A nanobody against the ribosomal processing protease Prp

The starting design is a 120-residue nanobody directed at the ribosomal processing cysteine protease Prp from Entomoplasmatales. All structures and binding effects described here are inferred by computation, not observed in experiments.

Target sequence: MIKVKVKHESELIIQVEISGHAESGPYGQDLVCAAVSGITFGALNALDIHFSKDIDLEVLENKVIIKNKNLENQSLQTMLEMLKIQLSTIQSQYKQFIEIMEVY

Starting design: EVQLLESGGGEVQPGGSLRLSCAASGFTLSDYTMSWYRQAPGKQREWVSVIIGRSITGYAESVKGRFTISRDNAKNTLYLQMSSLRAEDTAVYYCARSGYDLAFLRVDSWGQGTLVTVKP

Predicted complex (target, then binder):
Amino acid sequence: MIKVKVKHESELIIQVEISGHAESGPYGQDLVCAAVSGITFGALNALDIHFSKDIDLEVLENKVIIKNKNLENQSLQTMLEMLKIQLSTIQSQYKQFIEIMEVY
Amino acid sequence: EVQLLESGGGEVQPGGSLRLSCAASGFTLSDYTMSWYRQAPGKQREWVSVIIGRSITGYAESVKGRFTISRDNAKNTLYLQMSSLRAEDTAVYYCARSGYDLAFLRVDSWGQGTLVTVKP
Repeated sequence: MIKVKVKHESELIIQVEISGHAESGPYGQDLVCAAVSGITFGALNALDIHFSKDIDLEVLENKVIIKNKNLENQSLQTMLEMLKIQLSTIQSQYKQFIEIMEVY
Repeated sequence: EVQLLESGGGEVQPGGSLRLSCAASGFTLSDYTMSWYRQAPGKQREWVSVIIGRSITGYAESVKGRFTISRDNAKNTLYLQMSSLRAEDTAVYYCARSGYDLAFLRVDSWGQGTLVTVKP
């Protein structure tokens, strides 16, 4: 199960945490993991390039944590929302492999 | 053929430093997530560090602040700068390539390893 936790403060995204694995197929054939990984690592690269001063990125063996340090950066909110929407799009077709939890 | 060749291991005194290198061939190193792992005698292989994309890095808690992962894309080479070495850092160190399998940094290629010995 891939788990996505999106934390909010005053309707703004302050943290995204992505962990686990889908187990939707054998190693090298897990299309759900491949899709989530492509979305996640693409977003990490974009955040690092464009918002490095406004975010903390923590990569661990079993999870990625994205912390927003500037709630007034509207472009950063848009990019974090895009990440959430992309993950939700995959989840809508693979609900048994991806759980998205939003905390307000 | 994908190959990863580690070098730079050796014996060092406690508090000393070493720089490990991993020469990659058969693929472009900057296109992949790259990691270091280590295995002490009698223990399971454990994750040490990762580099993703241009400059995103991660470290195991046991090495954070002492080890630095980096790479030289022109030389297609991954590095691990180790400082403030301790006896518990004694292990065989492995270079690893990961695909985009988020479960999590799943390794698809291993190097042969290089031995680091920190004398008591």

Residues are numbered sequentially along each chain, not by an antibody scheme. The binder's CDR2 lies across a helix and a strand of the target, meeting F41, L44, D48 and I49 on the helix and L57 and V59 on the strand. CDR3 hydrogen-bonds through its backbone to target S37 and reaches the target loops bearing Y27, E61 and N62. The binder's framework residue W47 rests against target L60 and E61. Each mutant is made from the best design so far, the incumbent, and its substitutions are carried forward only if it outranks that design.

The first mutant, A103L, enlarges a CDR3 alanine that grazes target H21 and C33. Against the target, it is predicted to perform on par with the starting design. The leucine brushes target I18, S19, G20, V36, S37, T40 and E61 without settling against any, so the added bulk probably buries little.

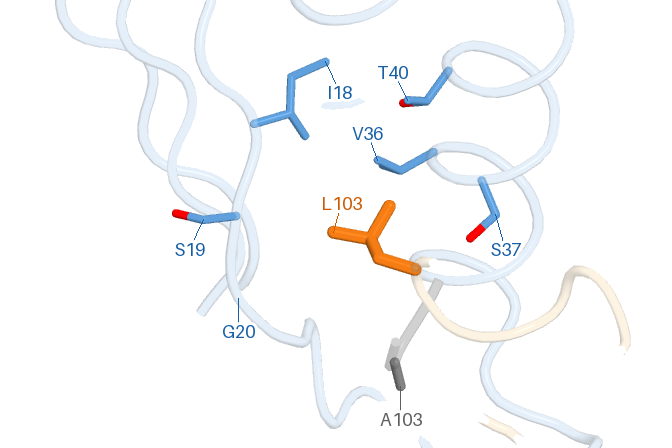
A103L, with the old binder laid onto the new pose, shows the old side chain in gray, the new in orange, and target I18, S19, G20, V36, S37 and T40 in blue. Each close-up shows one of several predicted models, with close polar atoms joined by dashes; the discussion ignores those that don't recur across predictions.

The next mutant combines G58P, L102F and F104H. Binder G58 skims target V59, L102 lies against target T40 and bonds through its backbone to S37, and F104 rests on target E61 and N62. Its computed binding is judged far worse. No reliable pose emerges, so the contacts cannot explain the loss, and no single substitution can be blamed.

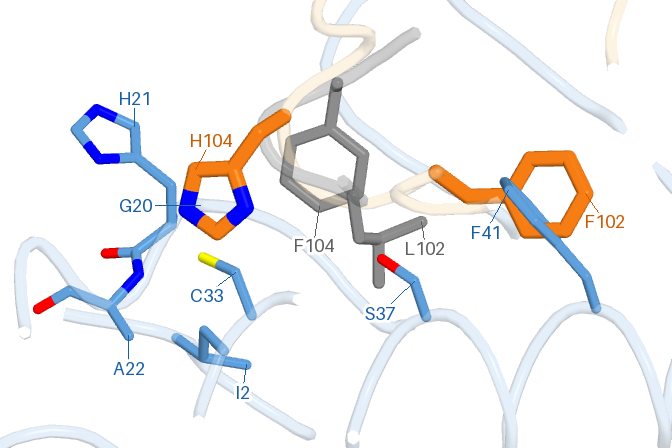
L102F and F104H are laid onto the earlier design's pose, near target G20, H21, C33, S37 and F41.

I52V shortens a CDR2 side chain that sits against target F41 and V59. With this substitution the modelled interaction is reinforced, and the mutant becomes the incumbent. Valine keeps both hydrophobic partners. It may fit between them more comfortably, although the contacts themselves show no reason for the gain.

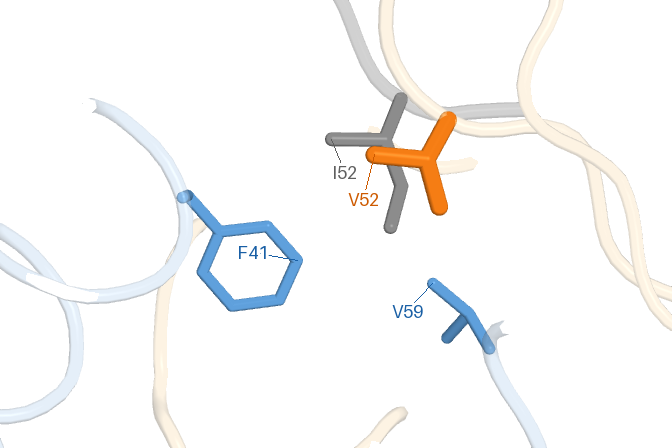
I52V is shown with target F41 and V59.

A103N puts a polar amide in place of the alanine, which now lightly touches target H21, C33 and E61. The binder is expected to bind the target as before. Asparagine only grazes target H21, and binder L102 stops packing against target S37. Like leucine, it seems to find no firm partner here.

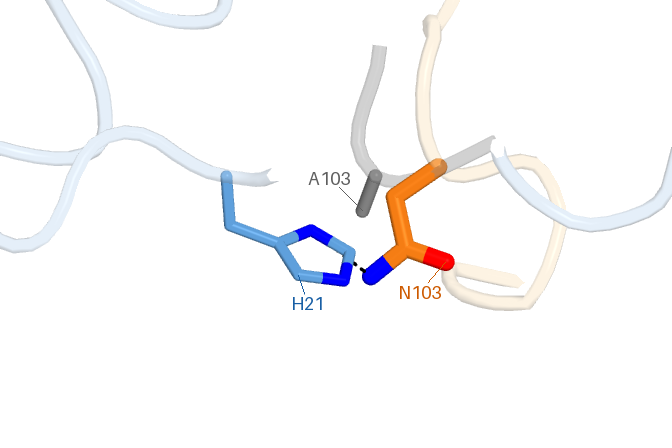
A103N is shown with target H21.

L102T replaces a leucine that lies against target V36, S37, T40 and F41 and makes a backbone hydrogen bond to S37. In the model, this renders the binder no more or less sticky. Threonine gives up the packing but keeps the bond, which suggests that the main chain matters more here than the leucine side chain.

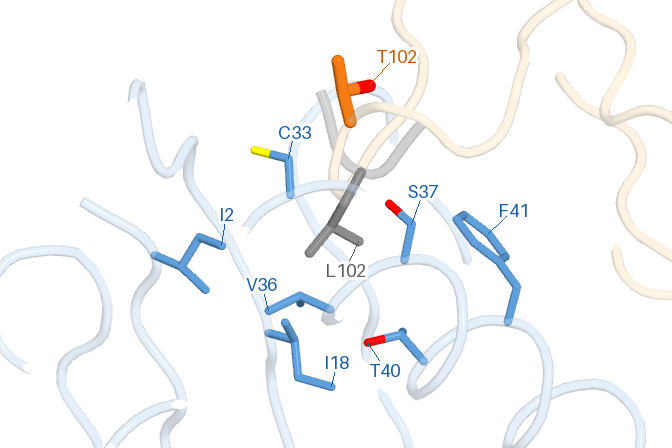
L102T is shown with target V36, S37, T40 and F41.

R54K, Y100P and F104L come together. Binder R54 leans on target I49, the Y100 backbone bonds to target S37, and F104 covers target S19, G20 and N62. The predicted result is a setback. Lysine merely brushes target D48, proline holds no steady contact, leucine moves to target F41, and binder L102 leaves target T40. Proline restricts the backbone and has no amide hydrogen, making it a plausible cause, but its effect is not isolated.

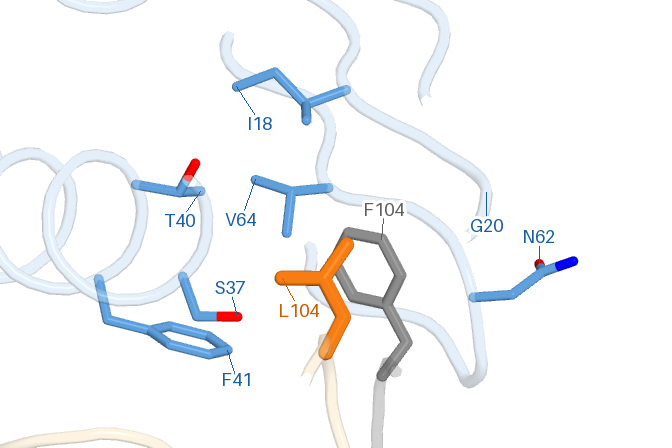
F104L is shown with target I18, G20, S37, T40, F41 and N62.

T33Y places an aromatic ring in CDR1, where threonine just reaches target F41. This mutant is predicted to perform worse than the incumbent. Both the tyrosine and binder F104 now press on target F41, while binder L102 loses target T40. The new ring may crowd CDR3 into a poorer arrangement.

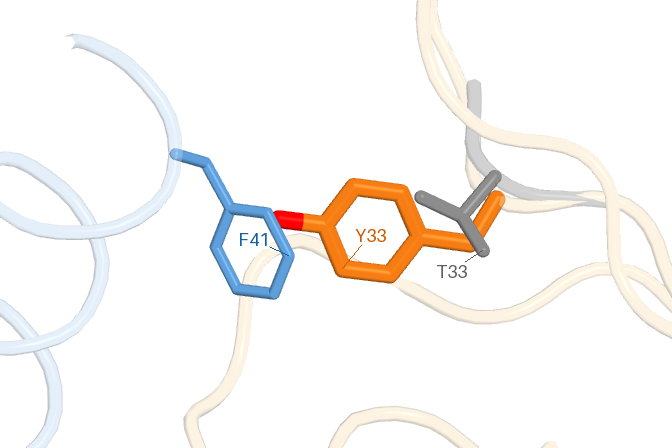
T33Y is shown with target F41.

F104L, now alone, removes the ring that covers target S19, G20 and N62. Computed binding is judged equivalent. Leucine makes only glancing contact with target H21, E61 and N62, so the ring appears dispensable. This also points toward R54K or Y100P, or the combination, as the source of the earlier triple mutant's loss.

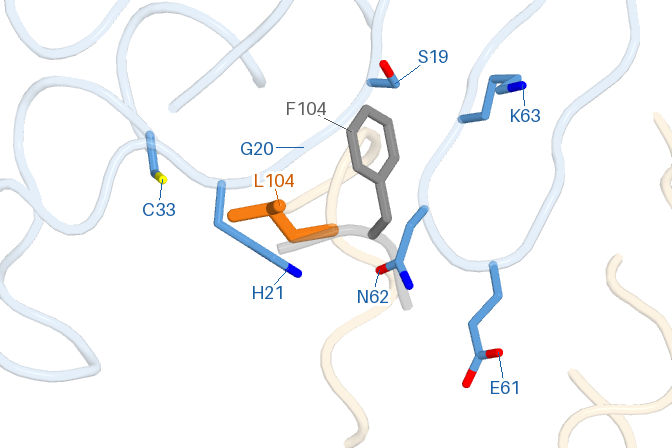
F104L is shown with target S19, G20, H21, E61 and N62.

S55N lengthens a CDR2 serine that hydrogen-bonds to target D48. The predicted strength of the interaction is undisturbed. Asparagine stays near D48 without the bond, and binder L102 loses its packing against target S37 and T40. The serine's bond is probably worth little, as is common when water can take a partner's place.

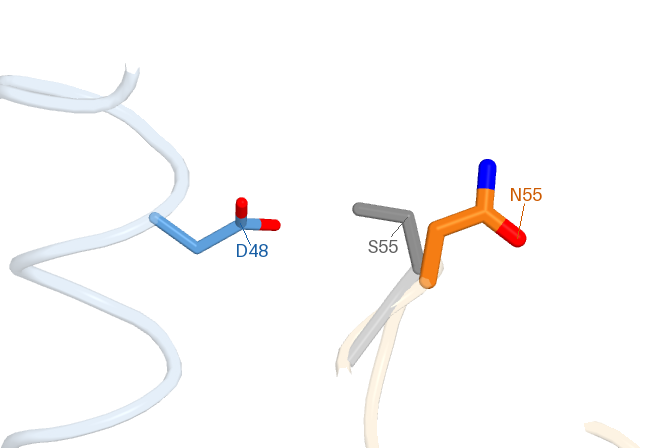
S55N is shown with target D48.

Y59W enlarges a CDR2 aromatic residue that skims target L60. The binder is now expected to bind less readily. Tryptophan only brushes target V59 and L60, while binder K64 loses its salt bridge to target E58 and binder L102 loses target T40. The larger ring seems to disturb existing contacts without supplying a firm one of its own.

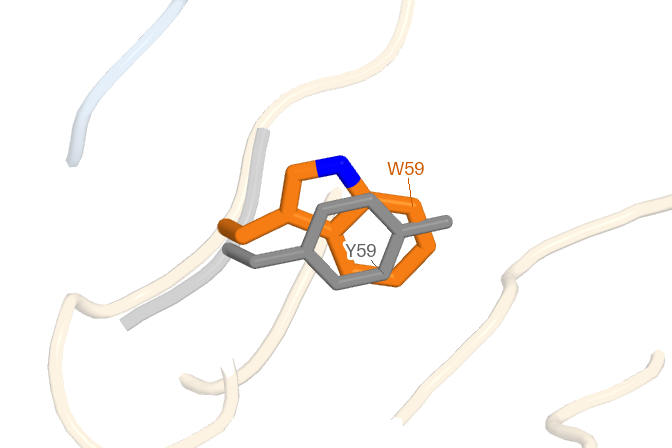
Y59W is shown with no target residue close enough to be drawn.

Another mutant joins I56P, T57A and Y100P. Binder I56 nestles among target L44, D48 and L57, T57 runs lightly along target L57 to V59, and the Y100 backbone bonds to target S37. Together they render the binder far less sticky in the prediction. No dependable pose is found. Prolines in both CDR2 and CDR3 could distort both main contact regions, but that inference rests on chemistry alone.

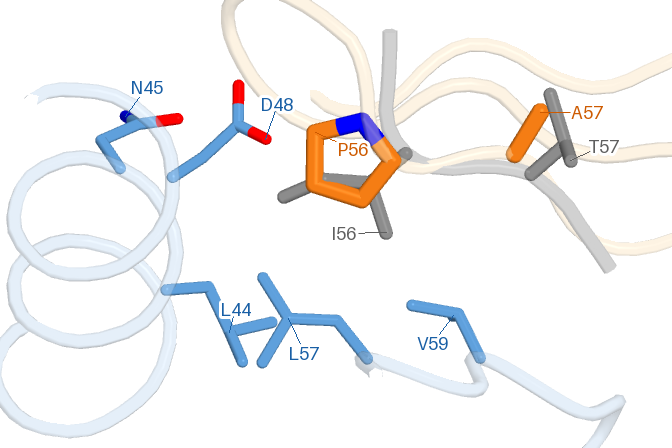
I56P and T57A are shown with target L44, N45, D48, L57 and V59.

D101E extends an acidic CDR3 side chain that grazes target C33 and S37. In sum, it is a neutral change in predicted binding. Glutamate makes similarly faint contact with target G28, S37 and F41. The charge is conserved, and the extra reach apparently finds no useful partner.

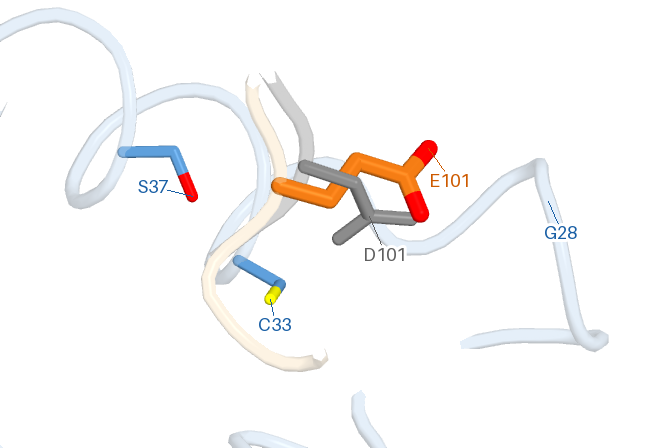
D101E is shown with target G28, C33 and S37.

V52M exchanges the valine on target F41 and V59 for a longer, unbranched side chain. Against the target, it performs worse than the incumbent in the model. Methionine adds target L44, and binder F104 gains target F41, but binder L102 loses target T40. The cost of ordering a flexible side chain, or the adjustment in CDR3, may outweigh the added contact.

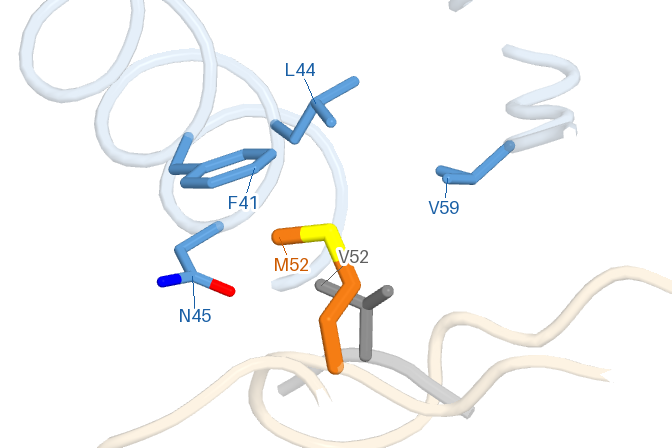
V52M is shown with target F41, L44, N45 and V59.

L102G removes the side chain that lies against target V36, S37, T40 and F41. Computed binding is judged better, and the incumbent now carries V52 and G102. The backbone hydrogen bond to target S37 survives. Since threonine shed the same packing without a gain, the benefit may come from glycine's backbone freedom or the room it leaves. Indeed, binder F104 now occupies the surface that the leucine covered.

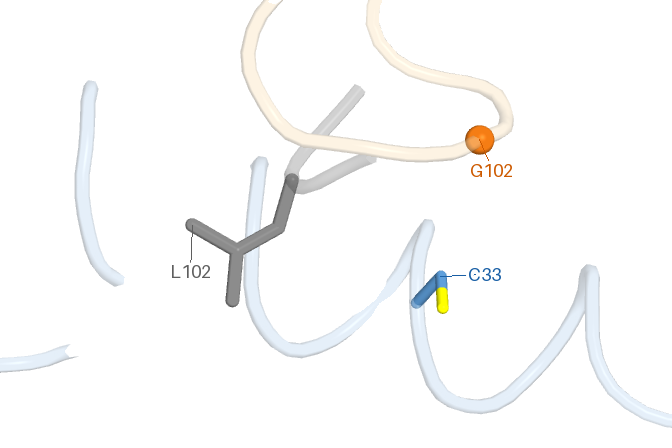
L102G is shown with target C33, with the old binder laid onto the new pose.

V52F, A103G and F104L are made together. Binder V52 sits on target F41 and V59, A103 grazes target C33 and S37, and F104 lies against target I18, V36, S37, T40, F41 and N62. The modelled interaction is reinforced, and all three substitutions pass into the incumbent.

Binder F52 now meets target F41, L44 and N45, G103 forms main-chain hydrogen bonds with target G20 and K63, and L104 rests on target H21 and N62. Binder G58 pairs with the backbone of target V59, and binder Y100 both touches target L60 and bonds to its backbone, though binder S55 loses its bond to target D48. A rigid ring may cover the helix while a slimmer CDR3 brings its backbone closer, but the credit belongs to the set.

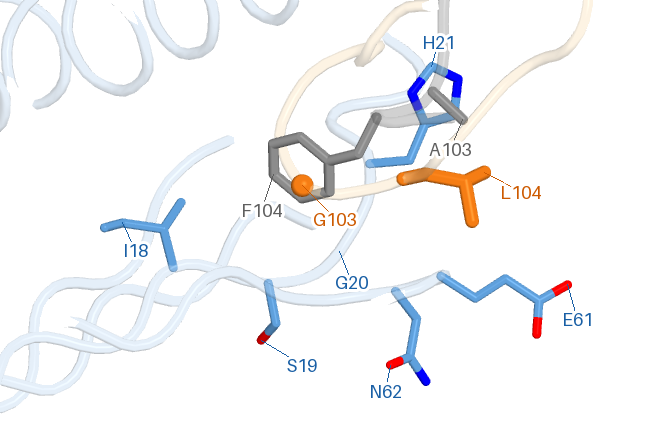
F104L and A103G are shown with target G20, H21, E61 and N62, with the old binder laid onto the new pose.

The next mutant carries S55N, T57Y and R106N. Binder S55 skims target D48, T57 pairs backbone to backbone with target V59, and R106 lies on target Y27. The binder is expected to bind far less readily. The pose shifts: N106 touches and hydrogen-bonds to target Y27, and CDR3 gains contacts with target S37 and K63, but binder positions 57 and 58 lose their bonds to target V59, and binder Y100 loses its packing on V59 and its bond to L60. The new contacts apparently cannot replace the hold on that strand.

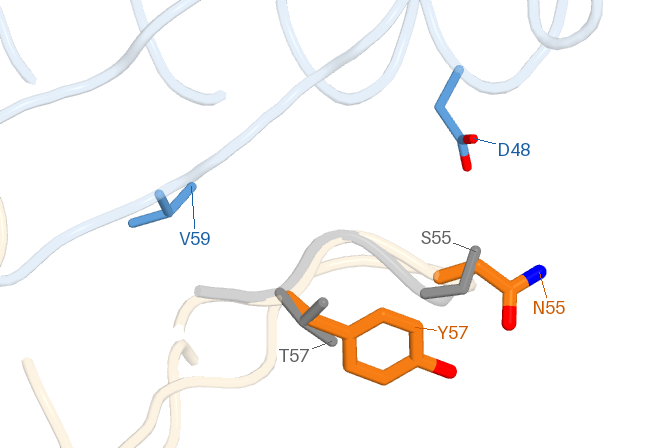
T57Y and S55N are shown with target D48 and V59.

R106N by itself shortens the side chain lying on target Y27. It renders the binder less sticky in the model. Asparagine keeps no steady contact, and the pose again shifts. Binder G103 gains a backbone bond to target S37, but binder I56, T57 and G58 all lose their hold on target V59. Arginine lying against the aromatic ring may therefore help orient the whole binder.

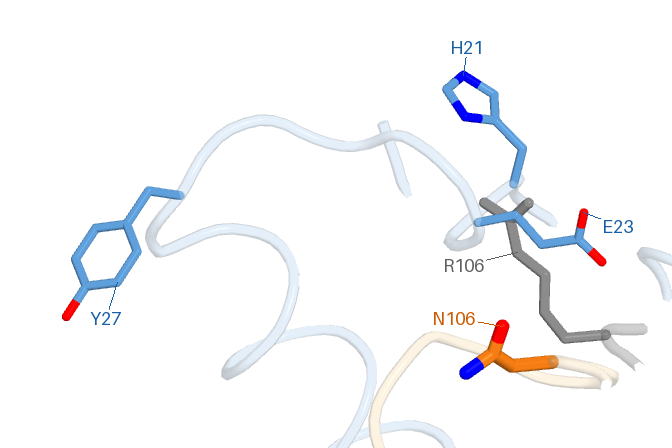
R106N is shown with target H21, E23 and Y27.

S55V puts a small hydrophobic group in place of the serine that skims target D48. The prediction amounts to a neutral change. Valine touches D48 just as lightly, while binder R54 loses its bond to that residue's backbone and binder I56 no longer presses on it. As with asparagine, the details of contact around target D48 seem to matter little.

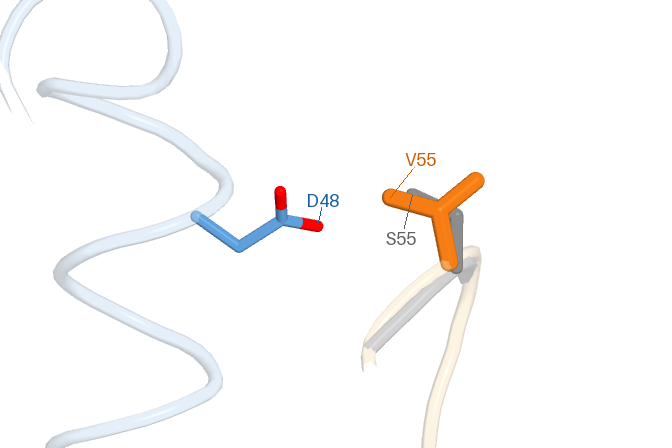
S55V is shown with target D48.

T57I, G103A and L104F alter both contact regions. Binder T57 pairs with the backbone of target V59, G103 with those of target G20 and K63, and L104 rests on target H21 and N62. This mutant is predicted to perform worse than the incumbent. Isoleucine only grazes target E58 and V59, alanine meets target H21, and phenylalanine spreads over target I18, S19, V36, T40, F41 and N62. Backbone bonds from binder positions 57, 58, 100 and 103 disappear, as does the packing of binder I56 on target V59. Broader side-chain contact seems a poor exchange for main-chain pairing, though the substitutions cannot be judged separately.

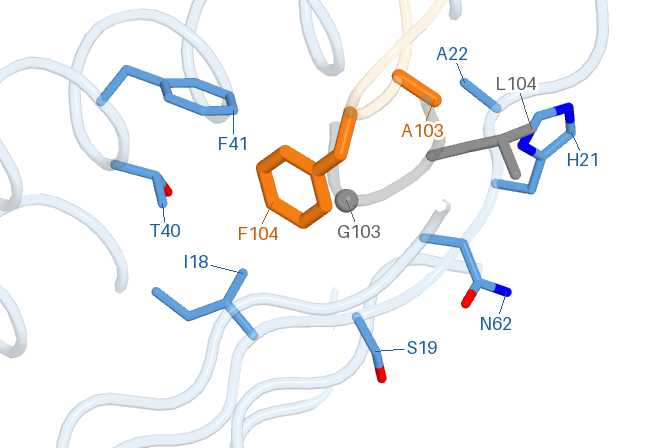
L104F and G103A are shown with target I18, S19, H21, T40, F41 and N62.

The best design overall is thus the incumbent formed by V52F, A103G and F104L. It differs from the start by I52F, L102G, A103G and F104L, and it is predicted to bind far better, with a confidently modelled interface.

Final design: EVQLLESGGGEVQPGGSLRLSCAASGFTLSDYTMSWYRQAPGKQREWVSVIFGRSITGYAESVKGRFTISRDNAKNTLYLQMSSLRAEDTAVYYCARSGYDGGLLRVDSWGQGTLVTVKP

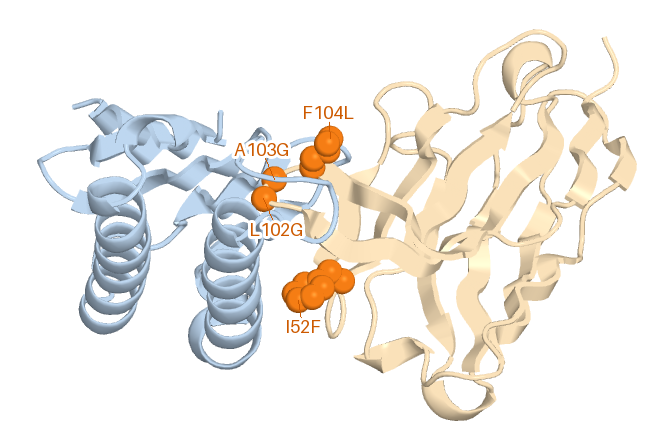
The final complex is shown with the target in pale blue, the binder in pale orange, and the side chains that differ from the start as orange spheres.

Against this target, the predictions favor a binder that combines main-chain pairing with well-placed hydrophobic side chains. In CDR2, T57 and G58 pair with target V59, while the aliphatic I56 spans helix and strand. At binder position 52, beside target F41, valine is preferred to isoleucine or methionine, and phenylalanine serves in company with G103 and L104. The framework supports this region with the W47 ring on target L60 and E61, and the positive charge of K64 at target E58.

In CDR3, the predictions favor glycine at 102 and, as part of that same set, glycine at 103 and leucine at 104, an arrangement in which the backbone reaches target G20 and K63. Binder Y100 links target S37, F41, V59 and L60, binder L105 pairs with the backbone of target E61, and the long side chain of R106 is best kept on target Y27. Binder positions 55 and 101 tolerate the modest changes tried. The predictions disfavor larger aromatic residues at binder positions 33 and 59, combinations that put proline at 56, 58 or 100, and changes that add side-chain contact at the expense of backbone bonds to the target's strand.